Scientist: Our target is a Tll0287-like domain-containing protein from Schleiferiaceae, and the binder is a nanobody, numbered sequentially rather than by an antibody scheme.

Target sequence: MKKYAVFLVLLSFILFYKCGQNASDASEETQSQFTGQARIDAQKIVSVAQSALLAELQKGLEGGDPAKAVTYCNERAYPVTDSLSKHFGVMIRRVALKYRNPANKPDSIETAVLQHMAELSAKGQIPPAQTIDLFDGYIRHFEPIIMKPLCLNCHGVRERGDIAPATMDEIRKRYPDDRAYDFNLNELRGAWVVYMAANSAPDQKNK

Starting binder: QVQLQESGGGLVQAGGSLRLSCAASGNTVSLYNMGWYRQAPGKEREFVAAIIRDGTTYYADSVKGRFTISRDNAKNTVYLQMNSLKPEDTAVYYCASGSNGYWGQGTQVTVSS

Folding the sequences together gives this model.
């Protein structure tokens, strides 16, 4: 009885250590792959959303009037991102420290990430995209929006004349509390944020 | 199983400092994002600070410049250094780990005016 009990306990410890070690390693690898897959999925979602908004901007510009493009994109941006959020089963937002639309005002976590990205940008660096789990049930993917030459038409330096007067008038009509101007090339404009469920097993998404 | 144990809370006067510790067992703090949340009576739990796997740190606007998150991988411990404390910082502070949502039991911080 005691000899078998001691033998079974030792054998159980050996098997337990191997199972615990393997289970721990498998869990670690699965979580790393899950976070990596979440980043890949979110980057694809951002690419689709950015392309869809660019297409709407191009439609707004068909009349050759940037001020009318402001009106058109104001009416279309939210329905487009909302539709894509429903399609992908995620929440998609654009946020900025200096926002034009009040709906793009960042929350506490979004502010913390944007401030970090802005600090990197102020040092002349392009902030990297960030995919983070902050323990509240969501994985958040932040894709920085960096000022490009086309962006200056609506977000550029006012005293430099980057924004035409007619465009400024339309912006003021639509966004009376607008703060999204006086940006230079390569500055951080804002970020896309994609919210994904944090506790989903990677294989549950393959159905 | 991951276990997180917070310590270092207490009563302190406004302008004072405290250092919170979060000792982890069952995992390695360098393998997961680690963070601090707090909850004052009658309020929702709110984000305070995080350190992610690559060492990048994030801070809530209300604590930035006053609080510092760090980790010591050899001790498997995450720290929150809290300086220039205000009465508004009074809360239960929770350590959190990883994408699986492990939480500690919390440590009370009380800042008197």
């Amino acid at each position: 009885m005691k000899k078998y009990a001691v033998f079974l306990v030792l054998l159980s410890f050996i098997l337990f250590y191997k199972c615990g070690q393997n289970a721990s390693d498998a869990s670690e690898e699965t979580q790393s792959q899950f976070t990596g897959q979440a980043r890949i999925d979110a980057q694809k979602i951002v690419s689709v959303a950015q392309s869809a908004l660019l297409a709407e901007l191009q439609k707004g510009l068909e009349g050759g009037d940037p001020a009318k493009a402001v009106t058109y994109c104001n009416e279309r941006a939210y329905p487009v991102t909302d539709s894509l959020s429903k399609h992908f089963g995620v929440m998609i937002r654009r946020v900025a420290l200096k926002y034009r639309n009040p709906a793009n005002k960042p929350d506490s976590i979004e502010t913390a990430v944007l401030q970090h990205m802005a600090e990197l940008s102020a040092k002349g660096q392009i902030p990297p995209a960030q995919t983070i789990d902050l323990f509240d049930g969501y994985i958040r993917h932040f894709e920085p929006i960096i000022m490009k030459p086309l962006c200056l038409n609506c977000h550029g330096v006012r005293e430099r004349g980057d924004i035409a007067p007619a465009t400024m008038d339309e912006i003021r009509k639509r966004y009376p509390d607008d703060r999204a101007y006086d940006f230079n090339l390569n500055e951080l404009r804002g970020a896309w944020v994609v919210y994904m469920a944090a506790n989903s097993a990677p294989d549950q998404k393959n159905k | 199983q991951v276990q997180l144990q917070e310590s270092g809370g207490g009563l302190v006067q406004a302008g004072g400092s405290l250092r919170l510790s979060c000792a982890a067992s069952g995992n390695t703090v360098s393998l997961y994002n680690m963070g601090w949340y707090r909850q004052a009576p009658g309020k929702e739990r709110e984000f305070v600070a995080a350190i992610i796997r690559d060492g990048t740190t994030y801070y809530a606007d209300s604590v930035k410049g006053r609080f510092t998150i760090s980790r010591d991988n050899a001790k498997n411990t995450v720290y929150l250094q809290m300086n220039s404390l205000k009465p508004e910082d009074t809360a239960v502070y929770y350590c959190a780990s990883g994408s699986n949502g492990y939480w500690g039991q919390g440590t009370q911080v009380t800042v008197s005016s």

Where does it sit?

Colleague: Against helices, a strand and a loop. Binder Asn33, Tyr37, Ala96 and Trp103 surround target Phe135, while Asn33 and Tyr37 hydrogen-bond to the backbone just before it. Every structure and binding outcome here comes from computation, not experiment. Each step modifies the best design so far, the reference.

Scientist: Binder Arg53 grazes target Ser32, and binder Asn100 grazes Gln31. How does binding shift, if at all, with R53K and N100R?

Colleague: It shifts upward in the prediction, making this the reference. Lys53 has no stable contact, while Arg100 brushes target Ser27, Gln31 and Pro202. Such light contacts don't explain the gain.

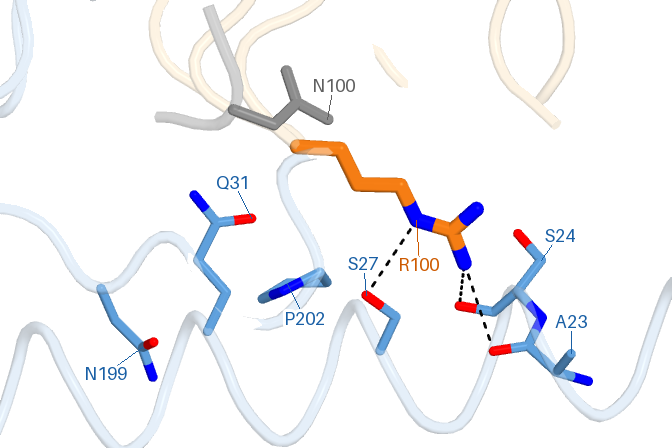
N100R near target Ser27, Gln31 and Pro202, with the old side chain gray, the new orange and target residues blue. Each close-up shows one of several predicted models, with close polar atoms joined by dashes; the description keeps to bonds found in a majority of the models.

Scientist: Suppose we introduce Y32H, T56P and Y102L. Tyr32 rests on target Glu28, Thr56 on target His116, and Tyr102 has no lasting partner. What happens?

Colleague: Predicted binding decreases sharply, so the reference stands. His32 loses the contact, Pro56 keeps it, and Leu102 stays free. The smaller ring may cover too little, or proline may strain CDR2.

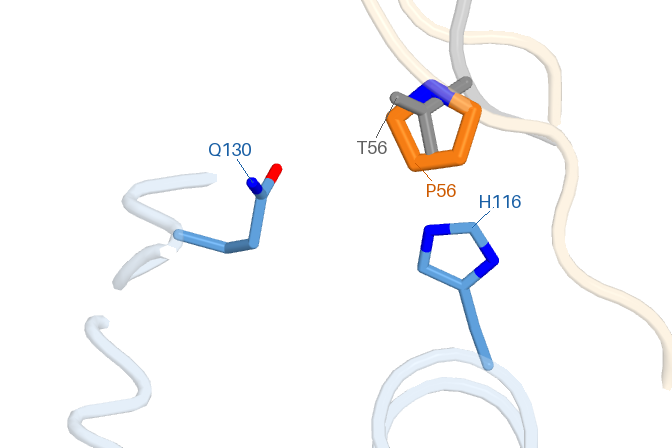
T56P beside target His116 and Gln130.

Scientist: What if we go with Y58N and R100Y? Tyr58 lies against target Ala112, Val113, His116 and Ile132 and hydrogen-bonds to Gln130; binder Arg100 has only its light contacts.

Colleague: Modelled binding gets much weaker, and neither mutation stays. No reliable pose emerges, but small, polar asparagine plausibly suits that largely hydrophobic patch poorly.

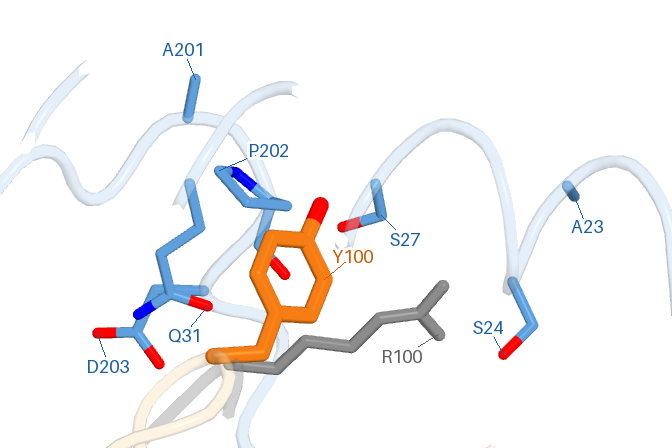
R100Y overlaid on the earlier pose, near target Ser27, Gln31 and Pro202.

Scientist: How does binding shift with T56L, R100H and Y102K? Again, Thr56 meets target His116, Arg100 skims the target, and Tyr102 is unengaged.

Colleague: Far downward, as computed, so we keep the reference. Leu56 still meets target His116, His100 grazes target Ala201, and Lys102 finds no partner. These contacts leave the large drop unexplained.

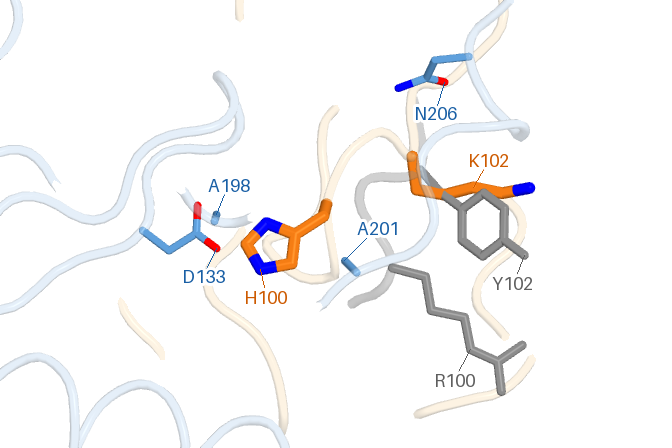
R100H and Y102K near target Asp133, Ala201 and Asn206, with the old binder overlaid on the new pose.

Scientist: Suppose we introduce Y58L, G98S and S99Y. Tyr58 covers its hydrophobic patch, Gly98 brushes target Gln31, Asp133 and Phe135, and Ser99 brushes target Gln31.

Colleague: Predicted binding increases, and all three carry forward. Leu58 retains target Ala112, Val113 and His116, suggesting the Gln130 hydrogen bond is dispensable. Ser98 settles against target Asp133 and Phe135, perhaps filling a gap, while Tyr99 holds no contact.

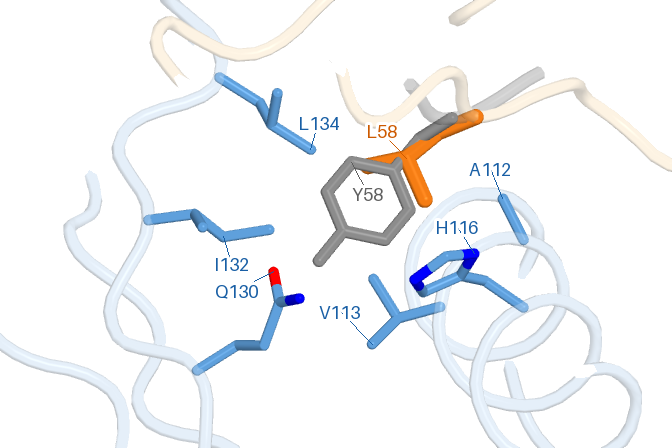
Y58L among target Ala112, Val113, His116 and Gln130.

Scientist: What about A96S, S98N and Y99H? Ala96 and Ser98 both touch target Phe135, Ser98 also meets target Asp133, and Tyr99 is free.

Colleague: Modelled binding is roughly unchanged, and the reference stays. The replacements keep the same contacts, and binder Lys64 adds packing against target Gln115. Modest polar side chains seem tolerated at 96 and 98.

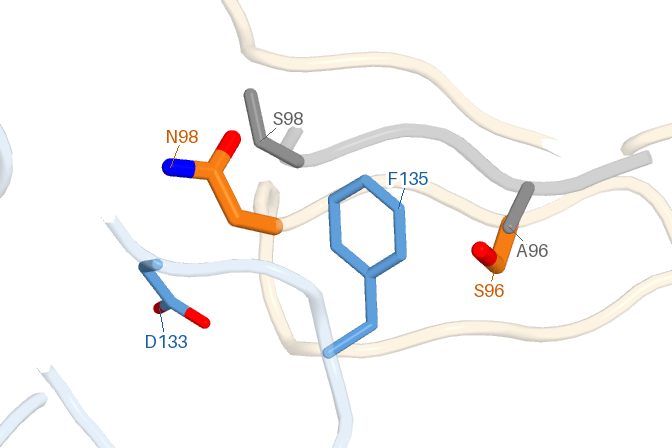
S98N and A96S beside target Asp133 and Phe135.

Scientist: How does binding shift with L31R, Y32W and I52L? Leu31 lacks a steady partner, Tyr32 now grazes target Gln31, and Ile52 grazes target Leu134.

Colleague: Upward, by the prediction, and this becomes the reference. Trp32 lies against target Glu28 and Gln31, hydrogen-bonding to Glu28, which Arg31 brushes. Leu52 meets target Ile132. Binder Tyr99 also reaches Glu28, and Arg100's backbone bonds to Gln31. Tryptophan's broad ring and NH donor may suit this polar helix, though its contribution isn't isolated.

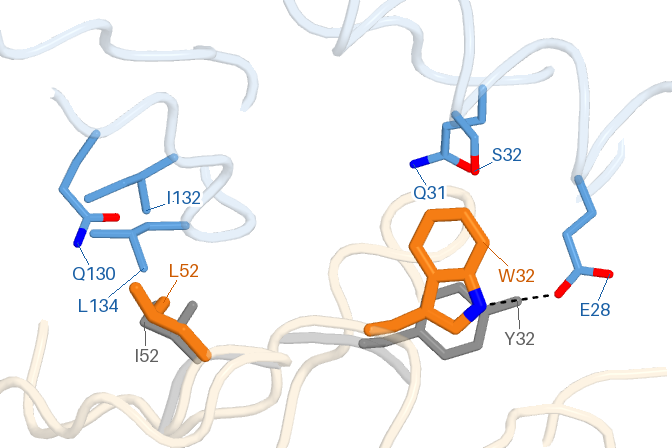
Y32W and I52L with target Glu28, Gln31 and Ile132.

Scientist: Suppose we introduce N33R, G35F and Y99F. Asn33 bonds to target Asp133's backbone and touches Phe135, Gly35 skims target Phe135, and Tyr99 rests on target Glu28.

Colleague: Expected binding decreases greatly, so none is kept. Arg33 forms a salt bridge with target Asp133, Phe35 meets target Ile132 and Phe135, and Phe99 spreads along the Glu28 helix. But binder Tyr37 loses its backbone bond to target Leu134, and binder Ala50 and Ser98 leave Phe135. Added bulk probably crowds that ring's pocket.

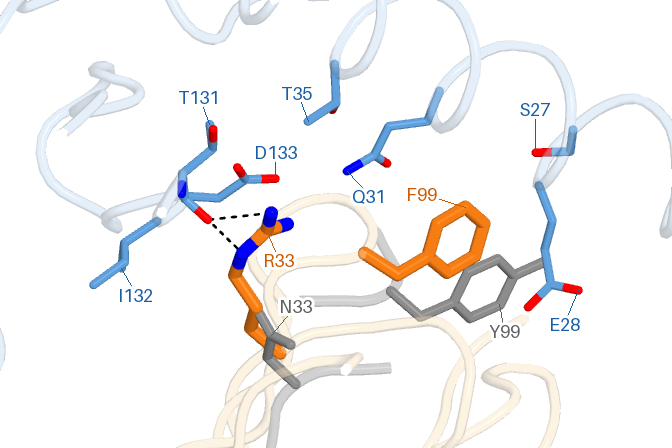
N33R and Y99F with target Glu28, Gln31, Thr131 and Asp133.

Scientist: What if we go with M34L, D54K and Y102F? Met34 grazes target Phe135, Asp54 grazes target Gln130, and Tyr102 now leans on target Gln204.

Colleague: Nothing much changes in predicted binding, so the reference holds. Leu34 still grazes Phe135, while Lys54 and Phe102 lose their contacts, which therefore look peripheral.

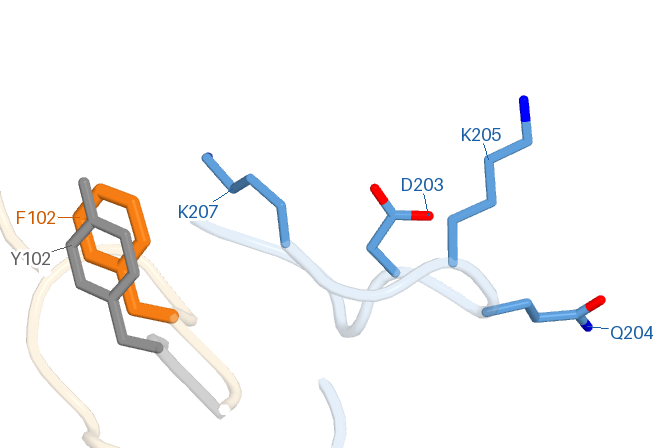
Y102F near target Asp203, Gln204 and Lys205.

Scientist: How does binding shift with N33S, L58T and S98H? Asn33 and Ser98 engage target Asp133 and Phe135, Ser98's backbone bonds to target Gln31, and Leu58 covers the target's Val113 patch.

Colleague: Steeply downward in the model, and we drop them. Without a trustworthy pose, new contacts are unknown. Serine may be too short, threonine too polar, or histidine too bulky.

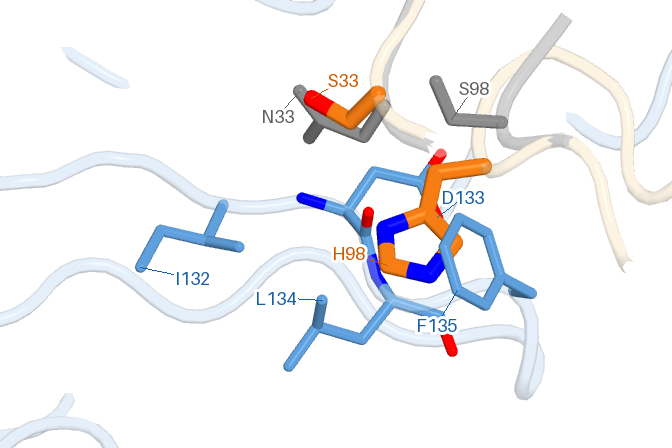
S98H and N33S overlaid on the earlier pose, beside target Asp133 and Phe135.

Scientist: Suppose we introduce A50I, Y99R and R100S. Ala50 touches target Phe135, Tyr99 touches target Glu28, and Arg100 hydrogen-bonds to target Ser27 and Gln31 while resting on Ala201.

Colleague: Predicted binding decreases, leaving the reference in place. Ile50 meets target Leu134 and Phe135, and Arg99 gains a salt bridge to Glu28, but Ser100 merely brushes Gln31. Binder Tyr37 and Trp103 lose their bonds to the target loop's backbone, so lost hydrogen bonds may outweigh the new charge pair.

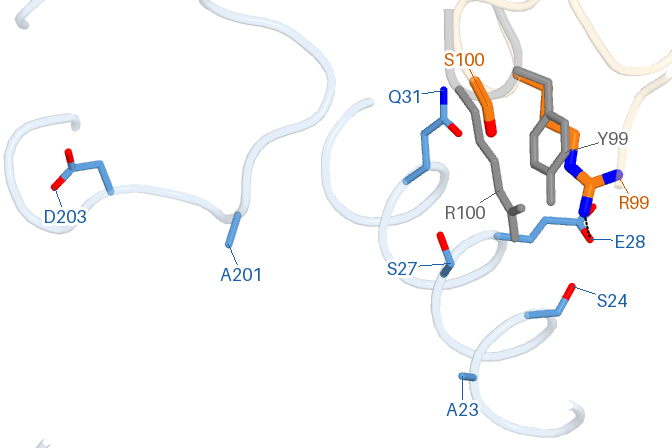
R100S and Y99R near target Ser27, Glu28, Gln31 and Ala201.

Scientist: What happens with G35E and L52P? Gly35 skims target Phe135, and Leu52 sits against target Ile132.

Colleague: Computed binding gets far weaker, and neither stays. The binder shifts position, with Glu35 only grazing the target loop and Pro52 grazing target Gln130. Binder Asn33 and Ala50 leave Phe135, and Tyr37's bond breaks. A charge probably fits poorly beside that ring, and proline may distort CDR2.

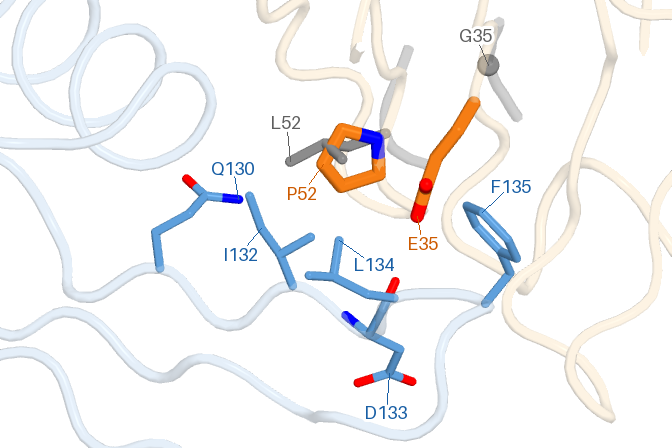
L52P and G35E near target Gln130, Ile132 and Phe135.

Scientist: How does binding shift with R31K, G35W and A50F? Arg31 brushes target Glu28, while Gly35 skims target Phe135 and Ala50 rests against it.

Colleague: Far downward, as predicted, so the reference remains. Lys31 forms a salt bridge with Glu28, Trp35 meets target Leu134 and Phe135, and Phe50 meets target Ile109 and Ile132. Yet binder Asn33 and Tyr37 both lose their hydrogen bonds, suggesting the big rings hold the loop away.

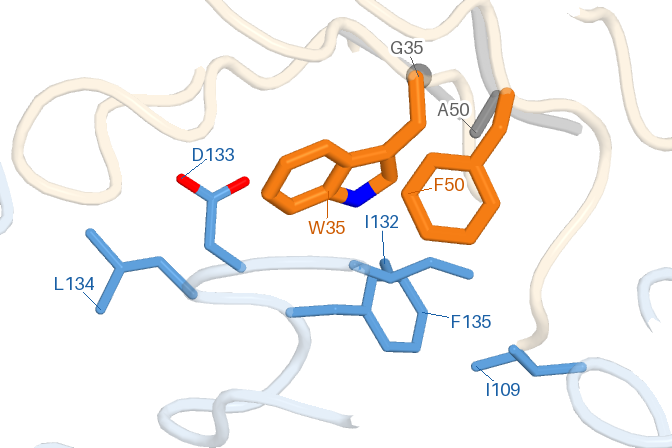
A50F and G35W among target Ile109, Ile132, Leu134 and Phe135.

Scientist: Suppose we introduce G35D and Y99K, where Gly35 skims target Phe135 and Tyr99 lies on target Glu28.

Colleague: Modelled binding decreases sharply, and both are discarded. Lys99 keeps the Glu28 contact and Asp35 bonds to Phe135's backbone, but binder Asn33 and Ala50 lose Phe135, and Tyr37's bond goes again. Even a short side chain at 35 may intrude.

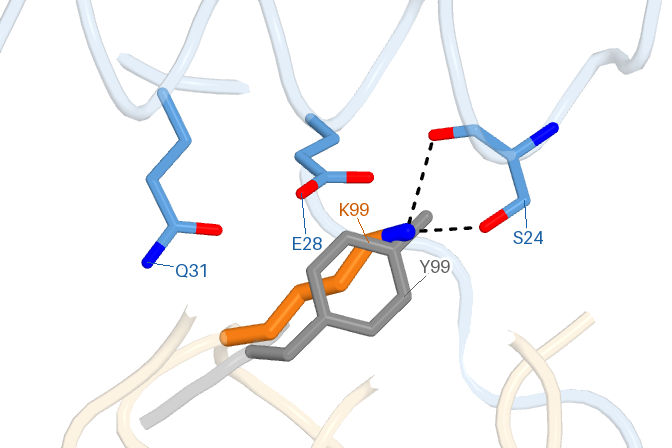
Y99K near target Ser24, Glu28 and Gln31.

Scientist: What if we go with A50F, R100D and G101N? Ala50 touches target Phe135, Arg100 engages target Ser27, Gln31 and Ala201, and Gly101 grazes target Gln204.

Colleague: Predicted binding gets weaker, so these aren't kept. Phe50 reaches target Ile109, Leu134 and Phe135, but binder Asn33 loses Phe135. Asp100 keeps only its backbone bond to Gln31, and Asn101 makes glancing contacts. Crowding at 50 or losing arginine's reach could be responsible.

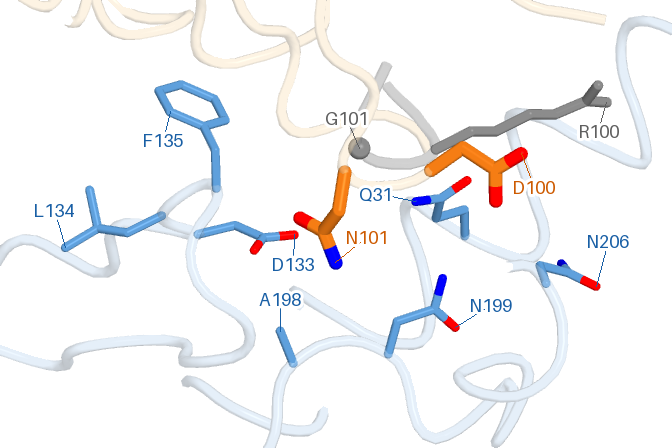
R100D and G101N near target Gln31, Leu134, Phe135 and Asn199.

Scientist: Which design is best overall?

Colleague: The one carrying L31R, Y32W, I52L, R53K, Y58L, G98S, S99Y and N100R. Its interface is confidently modelled, and its predicted binding is far better than the start's.

Final binder: QVQLQESGGGLVQAGGSLRLSCAASGNTVSRWNMGWYRQAPGKEREFVAAILKDGTTLYADSVKGRFTISRDNAKNTVYLQMNSLKPEDTAVYYCASSYRGYWGQGTQVTVSS

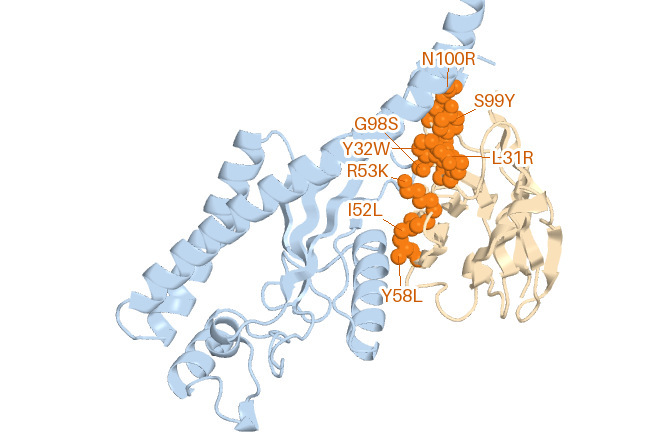
The final complex, target pale blue and binder pale orange, with side chains that differ from the start as orange spheres.

Scientist: So what does this target want from a binder?

Colleague: The predictions favor room for target Phe135: binder Gly35 and Ala50 stay small, Ala96, Ser98 and Trp103 line the pocket, and Asn33, Tyr37 and Trp103 hydrogen-bond to the loop's backbone. They favor hydrophobic side chains at binder 52 and 58, facing target Ile132 and the Val113 patch. Along the target's Glu28 helix, they favor a large aromatic hydrogen-bond donor at binder 32 and a long arginine at 100.

They disfavor bulk or charge at 35, bulk at 50, small polar residues at 58, and salt bridges gained at the expense of the loop's hydrogen bonds. Because the mutations come in groups, each single-position preference remains an inference.